# Mutating an Antibody Fv Against Flowering-Promoting Factor 1-Like Protein 1

The target was flowering-promoting factor 1-like protein 1 from Mesangiospermae.

Target sequence: MSVWVFNSNGVITTQNASKRKALVHLPTGQVVSSYSSLEQILRELGWERYYEGESDLYQFHKHSSIDLISLPRDFSRFSSVYMYDIVIKNPNIFHVRDV

Starting Fv, numbered sequentially along each chain: VH: EVQLVESGGGLVQPGGSLRLSCAASGFTFRLFAMNWVRQAPGKGLEWVGEIKNKLNNYTTHYAESVKGRFTISRDDSKNSLYLQMNSLKTEDTAVYYCARIVPHPPYDPDNELFKDPWGQGTTVTVSS VL: DIVMTQTPLSLSVTPGQPASISCKSSQSLVDEYGFTYLNWVLQKPGQSPQRLIYEASYRASGVPDRFSGSGSGTDFTLKISRVEAEDVGVYYCMQAYNLPTFGQGTKLEIK

Modelled complex:
């Protein structure tokens, strides 16, 4: 099933509107629980902070790529839309799970 | 294809030492924690120890039965995992497997990258 | 260490009949995110171990749908709906909540 229902927080679920998503770092099994840990992981993968974009965003780029990861500044707004973008841009490194 | 190949097993006397190697291919070795698991003749599986990746500071953990005698190391540039075994005892006689154990693989039955195969094993015999 | 207790330790099954293996852990295998760290591993005769089930209930790549896992917390079950000759081997439950530990193994034979 690929169809999801939005709730008031922008989170998408199929059956449970209050069900949250977590970004899992596959190599370690750890849930990404802060931007500090996410940044450390992304730097190990070759991502660097990108400061030339919108000032209200928390962004990363790879020097050898046109790809840009764009996140809200506040981790509390880090929702599944951003998580899936991270998955796509880092094949076989991250997975989104229901919690 | 993910492959793990163990080597370095053999016959050794009690009190002796032996170093096992595991060559990894088909995945980005440096990103994953790695494990040693052993199986004594006619017995079940026993976890021996682990070594974490660089993100987790290469931290090691050991089963109580081998702590202080065995040391796990890795060389990410050679995609290699090692087990140094010192002060060997007859109860260390086993087939030794190297394993990648991914805690939460993606739910994708066609993605063989996360199948987590074990190696064929290498036999260590500790005997007088 | 988390102790994993399997029952039975041996099964003899007529081909086509179901089989069921129980595994109990000495503490909960569920973390703060609701993830369950219970795996089932099969070692066929003369072969290396292979993972059948992860997170208590998800089949690993290439595992037939006659295998199913269930349970939560400390009480887990592996079921085979119709045993086939190639299912012969030793089945282990393994926890990875902390330092991994295995159950004693359950030997499955065809009678």

All structures and binding effects were predicted rather than measured, and may be mistaken.

## Trial 1: Heavy-chain F32->W

Heavy-chain F32, in CDR-H1, rested against target P27. In a word, the prediction for F32->W was "better," and the mutation was kept. Tryptophan retained P27 and added target L26, although heavy-chain L31 lost target P27 and heavy-chain P103 lost target T28. The larger ring probably covered more of this nonpolar loop.

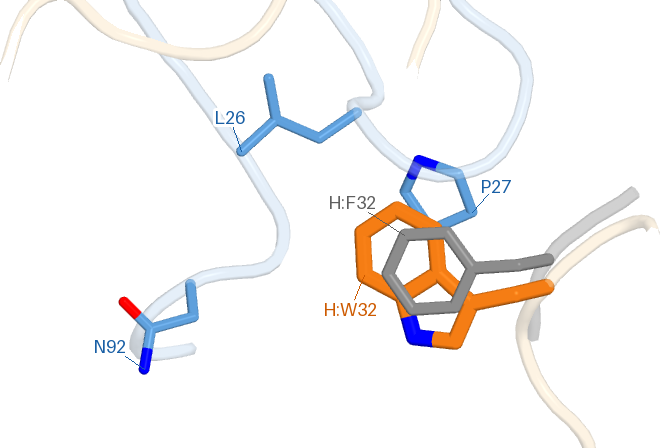
Heavy-chain F32->W near target L26, P27 and N92, with the old side chain gray, the new one orange and target residues blue. Only one of the repeated predictions is pictured each time, with dashes for its possible hydrogen bonds; only those that persist from model to model count as bonds in the text.

## Trial 2: Heavy-chain P103->I

Heavy-chain P103, in CDR-H3, lay against target G29. Modelling of P103->I indicated essentially unaltered binding, so proline stayed. Isoleucine only grazed target T28 and G29, while heavy-chain L31 regained target P27. The branched side chain apparently found little to grip.

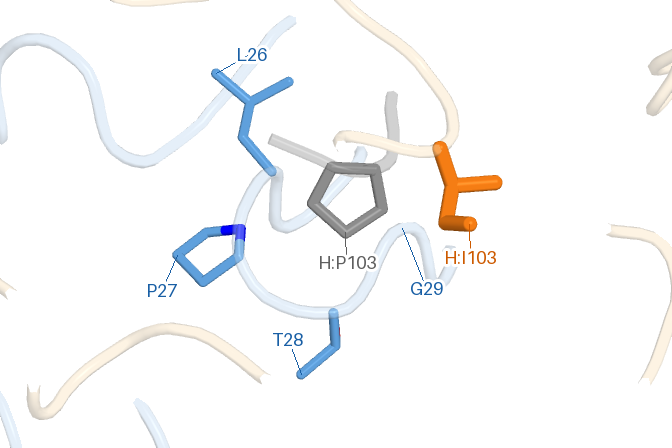
Heavy-chain P103->I beside target L26, P27, T28 and G29.

## Trial 3: Heavy-chain A33->P + H104->L

Heavy-chain A33, in CDR-H1, brushed target P27, and heavy-chain H104, in CDR-H3, contacted target G29. Checked in silico, the pair looked like an upgrade, and both were carried forward.

Proline settled against P27, and leucine reached target V24 as well as G29. Heavy-chain K54 gained target E44, while light-chain F35 lost target V31. Better nonpolar packing was a plausible cause, but neither mutation could be credited alone.

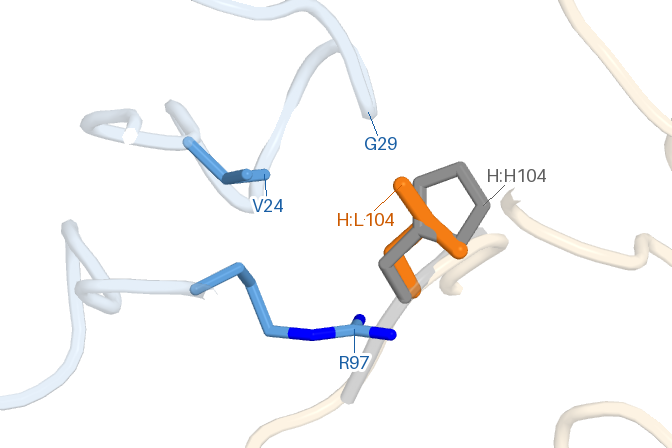
Heavy-chain H104->L with target V24, G29 and R97.

## Trial 4: Light-chain F35->Y

Light-chain F35, in CDR-L1, touched target V24, R97 and V99. The F35->Y variant was predicted to bind about as strongly as the best design so far and was set aside. Tyrosine kept R97 and hydrogen-bonded to the target D98 backbone, but lost both valines, and heavy-chain L104 lost target G29. The polar gain may have offset the lost packing.

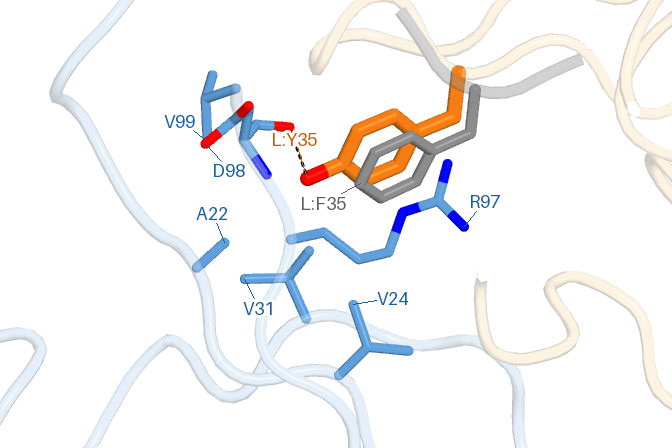
Light-chain F35->Y among target V24, R97, D98 and V99.

## Trial 5: Heavy-chain K54->I + L55->Q

These CDR-H2 residues faced a target helix, heavy-chain K54 meeting its E44 and heavy-chain L55 its Q40, I41 and E44. Set against the best design so far, the variant's computed binding was inferior, and it was dropped.

Isoleucine scarcely reached E44. Glutamine kept Q40 and I41 and formed a backbone hydrogen bond to Q40, but lost E44. Removing a positive charge near glutamate, or a hydrophobic group near isoleucine, could each have been responsible.

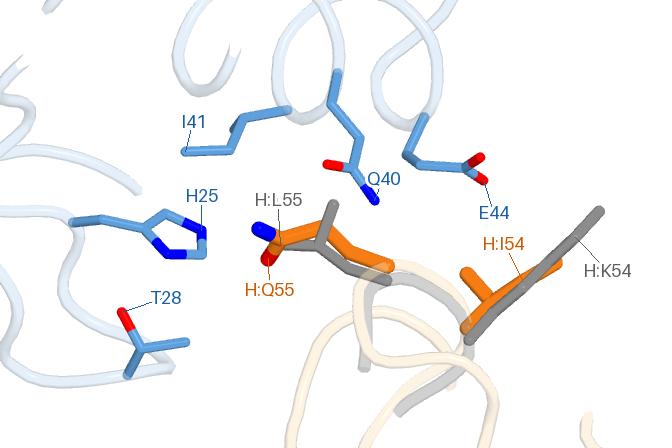
Heavy-chain K54->I + L55->Q facing target Q40, I41 and E44.

## Trial 6: Heavy-chain L104->F

Heavy-chain L104 sat against target V24 and G29. L104->F amounted to a predicted loss for binding, so leucine remained. Phenylalanine kept both contacts and added target R97, so the contacts did not explain the loss. A rigid ring may have fitted less comfortably than leucine.

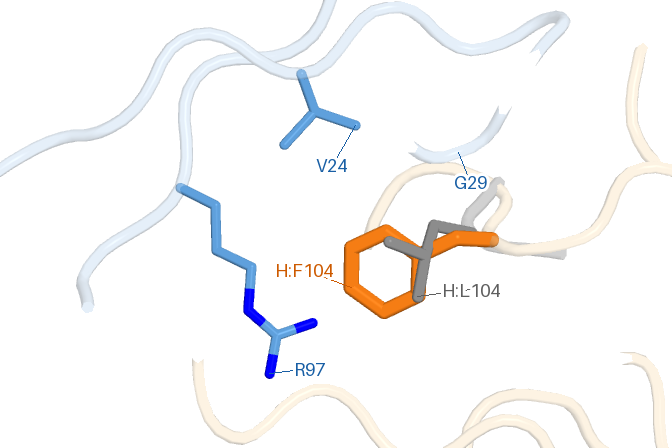
Heavy-chain L104->F near target V24, G29 and R97.

## Trial 7: Light-chain F35->M

Methionine replaced the light-chain F35 ring that spanned target V24, R97 and V99. The predicted effect, in a word, was neutral, and phenylalanine stayed. Methionine held only R97. Heavy-chain Y107 also lost its hydrogen bond and packing with that arginine, and light-chain Y33 lost target V99. Why these losses cost so little was unclear.

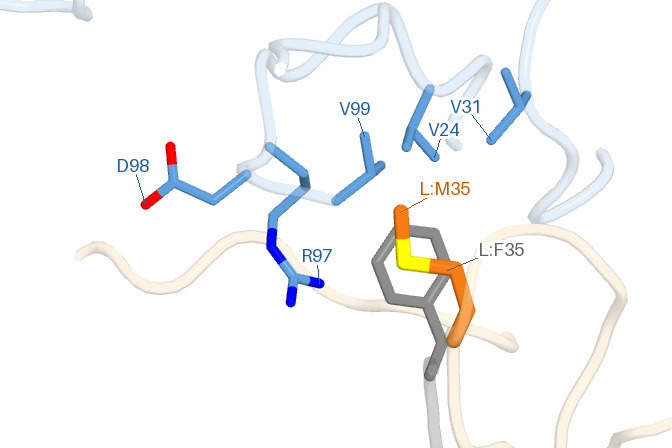
Light-chain F35->M with target V24, R97 and V99.

## Trial 8: Heavy-chain V102->I

Heavy-chain V102, in CDR-H3, made only glancing contact with target L26. The model returned much the same binding for V102->I, which was not adopted. Isoleucine remained equally peripheral, but neighbouring contacts shifted. Heavy-chain P105 gained a backbone hydrogen bond to target H95, which heavy-chain Y107 also met. Heavy-chain L104 lost target V24, and heavy-chain P106 lost target L26 and H95. These exchanges may have cancelled out.

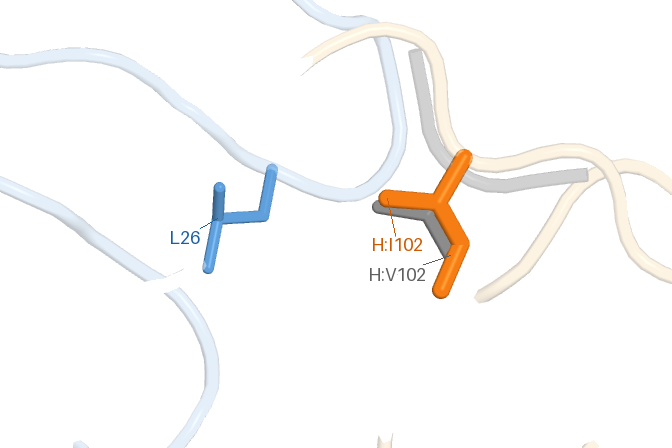
Heavy-chain V102->I beside target L26.

## Trial 9: Light-chain Y33->V

Light-chain Y33, in CDR-L1, leaned on target V31 and V99. In silico, Y33->V looked like a downgrade and was discarded. Valine still touched both residues but probably covered less of them. Heavy-chain L104 lost target V24, though the same loss had been tolerated in trial 8.

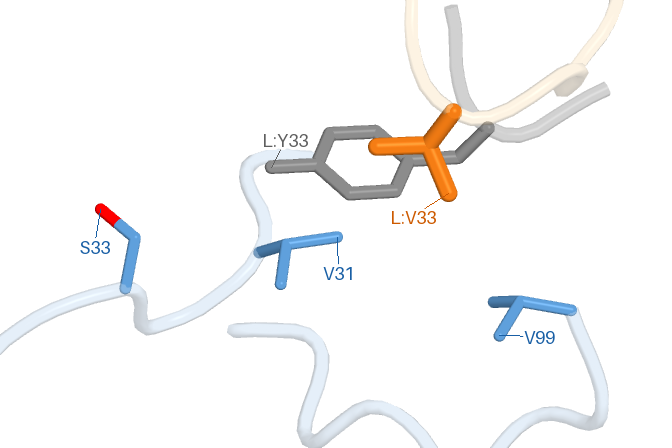
Light-chain Y33->V near target V31, S33 and V99.

## Trial 10: Heavy-chain K54->N

Heavy-chain K54 lay alongside target E44. On evaluation, K54->N was expected to bind about as strongly as the best design so far, and lysine was retained. Asparagine kept the contact and added a hydrogen bond to E44, while heavy-chain R30 formed a salt bridge with the same glutamate. These interactions may have compensated for the missing lysine charge.

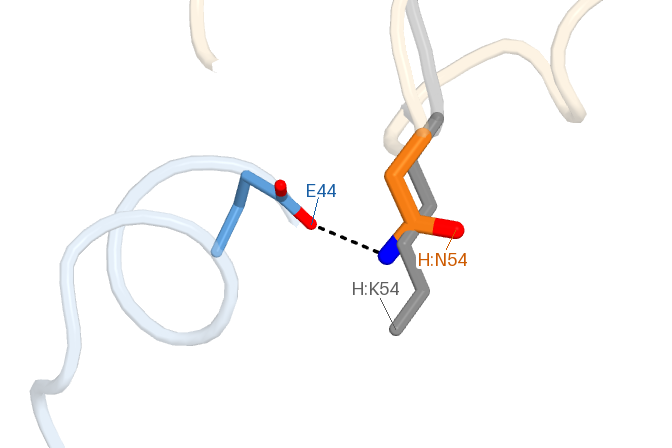
Heavy-chain K54->N beside target E44.

## Trial 11: Heavy-chain P103->M + light-chain Y33->V

Heavy-chain P103 now only skimmed target L26, while light-chain Y33 covered target V31 and V99. Compared with the best design so far, the pair gave inferior predicted binding, and neither mutation was kept. Methionine met target G29 as heavy-chain L104 lost it, and valine retained both of tyrosine's partners. Given trial 9, the missing tyrosine was the likelier cause.

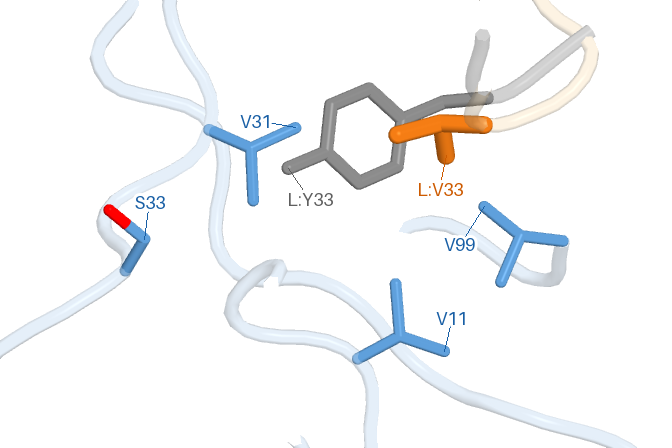
Light-chain Y33->V with target V11, V31, S33 and V99.

## Trial 12: Heavy-chain N56->H

Heavy-chain N56, in CDR-H2, hardly reached target T28. Computationally, N56->H looked like a wash and was left out. Histidine and heavy-chain P103 both engaged T28, while heavy-chain L31 replaced heavy-chain K54 against target E44. Extra contact with this small polar loop residue seemed to offer little.

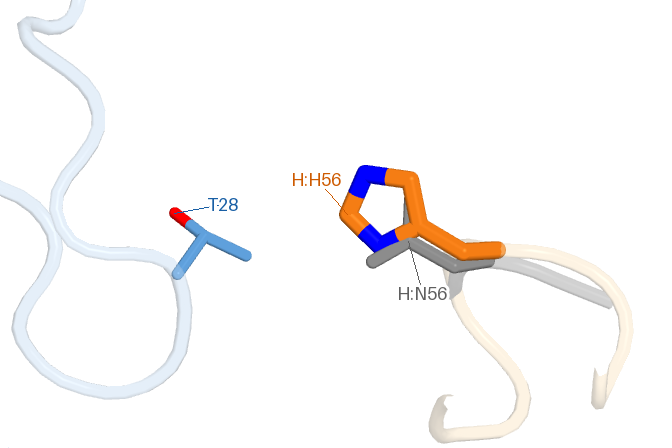
Heavy-chain N56->H next to target T28.

## Trial 13: Light-chain F35->L

Light-chain F35 still contacted target V24, R97 and V99. F35->L was predicted to bind roughly as well as the best design so far, which stayed unchanged. Leucine kept only V99, and heavy-chain L104 lost target G29. Since tyrosine and methionine had also been tolerated, this position apparently accepted various sizeable, largely nonpolar groups.

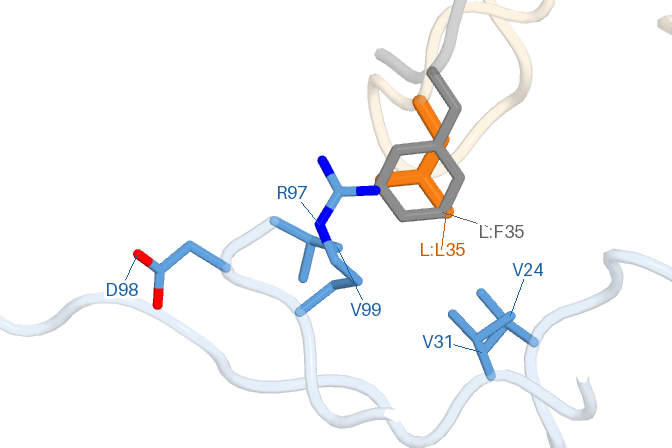
Light-chain F35->L among target V24, R97 and V99.

## Trial 14: Heavy-chain N53->M

Heavy-chain N53, in CDR-H2, lightly touched target P27. Set against the best design so far, N53->M showed superior modelled binding and was adopted. Methionine nestled against P27, although heavy-chain L104 lost target V24 and heavy-chain Y107 lost its hydrogen bond and packing with target R97. A flexible nonpolar side chain probably suited the proline ring better than a short polar amide.

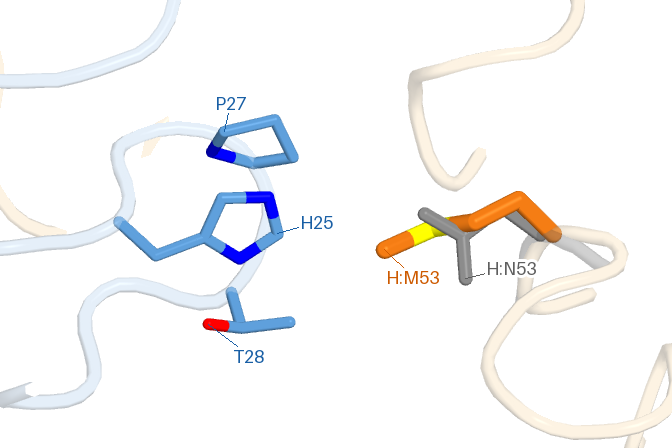
Heavy-chain N53->M near target H25, P27 and T28.

## Trial 15: Light-chain Y33->W

Light-chain Y33 lay across target V31 and V99. Y33->W was a non-event for predicted binding, so tyrosine stayed. Tryptophan touched the same two valines. Together with trial 9, this suggested that an aromatic ring was useful here, but a larger one added nothing.

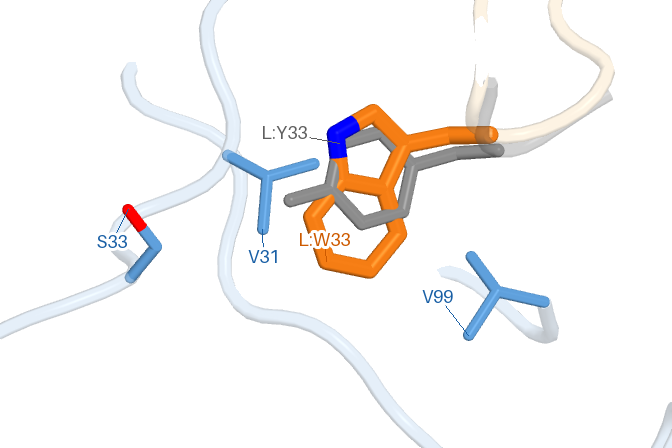
Light-chain Y33->W with target V31, S33 and V99.

## Trial 16: Heavy-chain P33->F

Heavy-chain P33 rested on target P27. In a word, the prediction for P33->F was "worse," and proline remained. Phenylalanine contacted target T28 instead of P27, perhaps because it was too bulky for the space that alanine and proline had occupied.

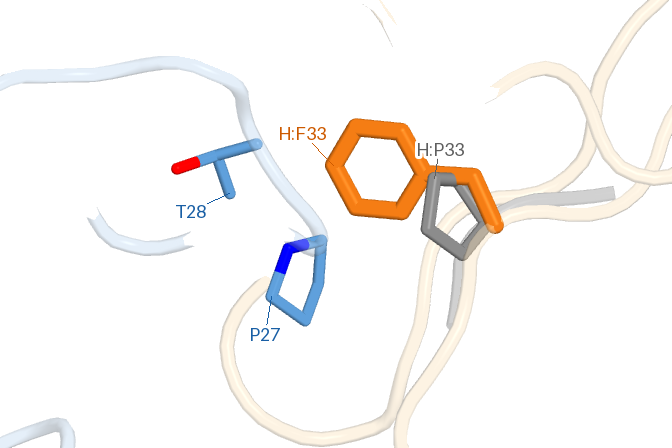
Heavy-chain P33->F beside target P27 and T28.

## The final design

The best design overall carried heavy-chain F32->W + A33->P + N53->M + H104->L, with the light chain unchanged. It was predicted to bind far better than the starting Fv, and its interface was modelled with confidence.

Final sequence: VH: EVQLVESGGGLVQPGGSLRLSCAASGFTFRLWPMNWVRQAPGKGLEWVGEIKMKLNNYTTHYAESVKGRFTISRDDSKNSLYLQMNSLKTEDTAVYYCARIVPLPPYDPDNELFKDPWGQGTTVTVSS VL: DIVMTQTPLSLSVTPGQPASISCKSSQSLVDEYGFTYLNWVLQKPGQSPQRLIYEASYRASGVPDRFSGSGSGTDFTLKISRVEAEDVGVYYCMQAYNLPTFGQGTKLEIK

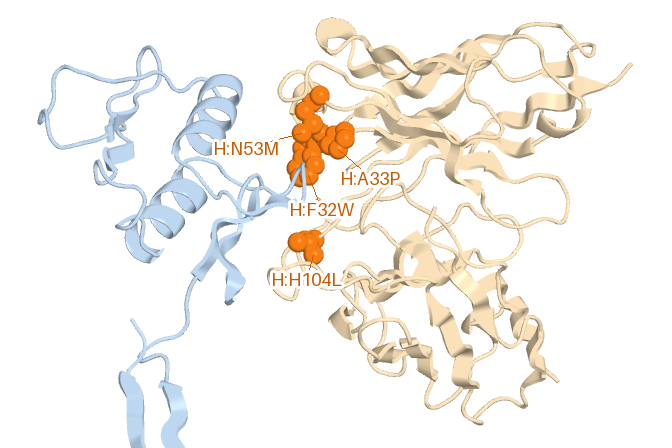
The whole final complex, with the target pale blue, the binder pale orange and side chains that differ from the start as orange spheres.

## What the target wanted from a binder

The predictions chiefly favored nonpolar coverage of target L26 and P27. Every improving trial involved a residue at this loop: a broad aromatic at heavy-chain 32, a compact proline at heavy-chain 33 (introduced together with heavy-chain L104), or a flexible hydrophobe at heavy-chain 53.

Around it, they favored an aromatic at light-chain 33 over target V31 and V99, and lysine or asparagine at heavy-chain 54, beside heavy-chain L55, against the target helix. The final interface also included contacts never tested by direct mutation: heavy-chain P106 and F114 on target L26, a hydrogen bond from heavy-chain N111 to target N92, and a salt bridge from light-chain E55 to target R97. Light-chain 35 and heavy-chain 56, 102 and 103 tolerated the single mutations tried, without benefit.

The predictions disfavored phenylalanine at heavy-chain 33 or 104, valine at light-chain 33, and heavy-chain K54->I + L55->Q as a pair.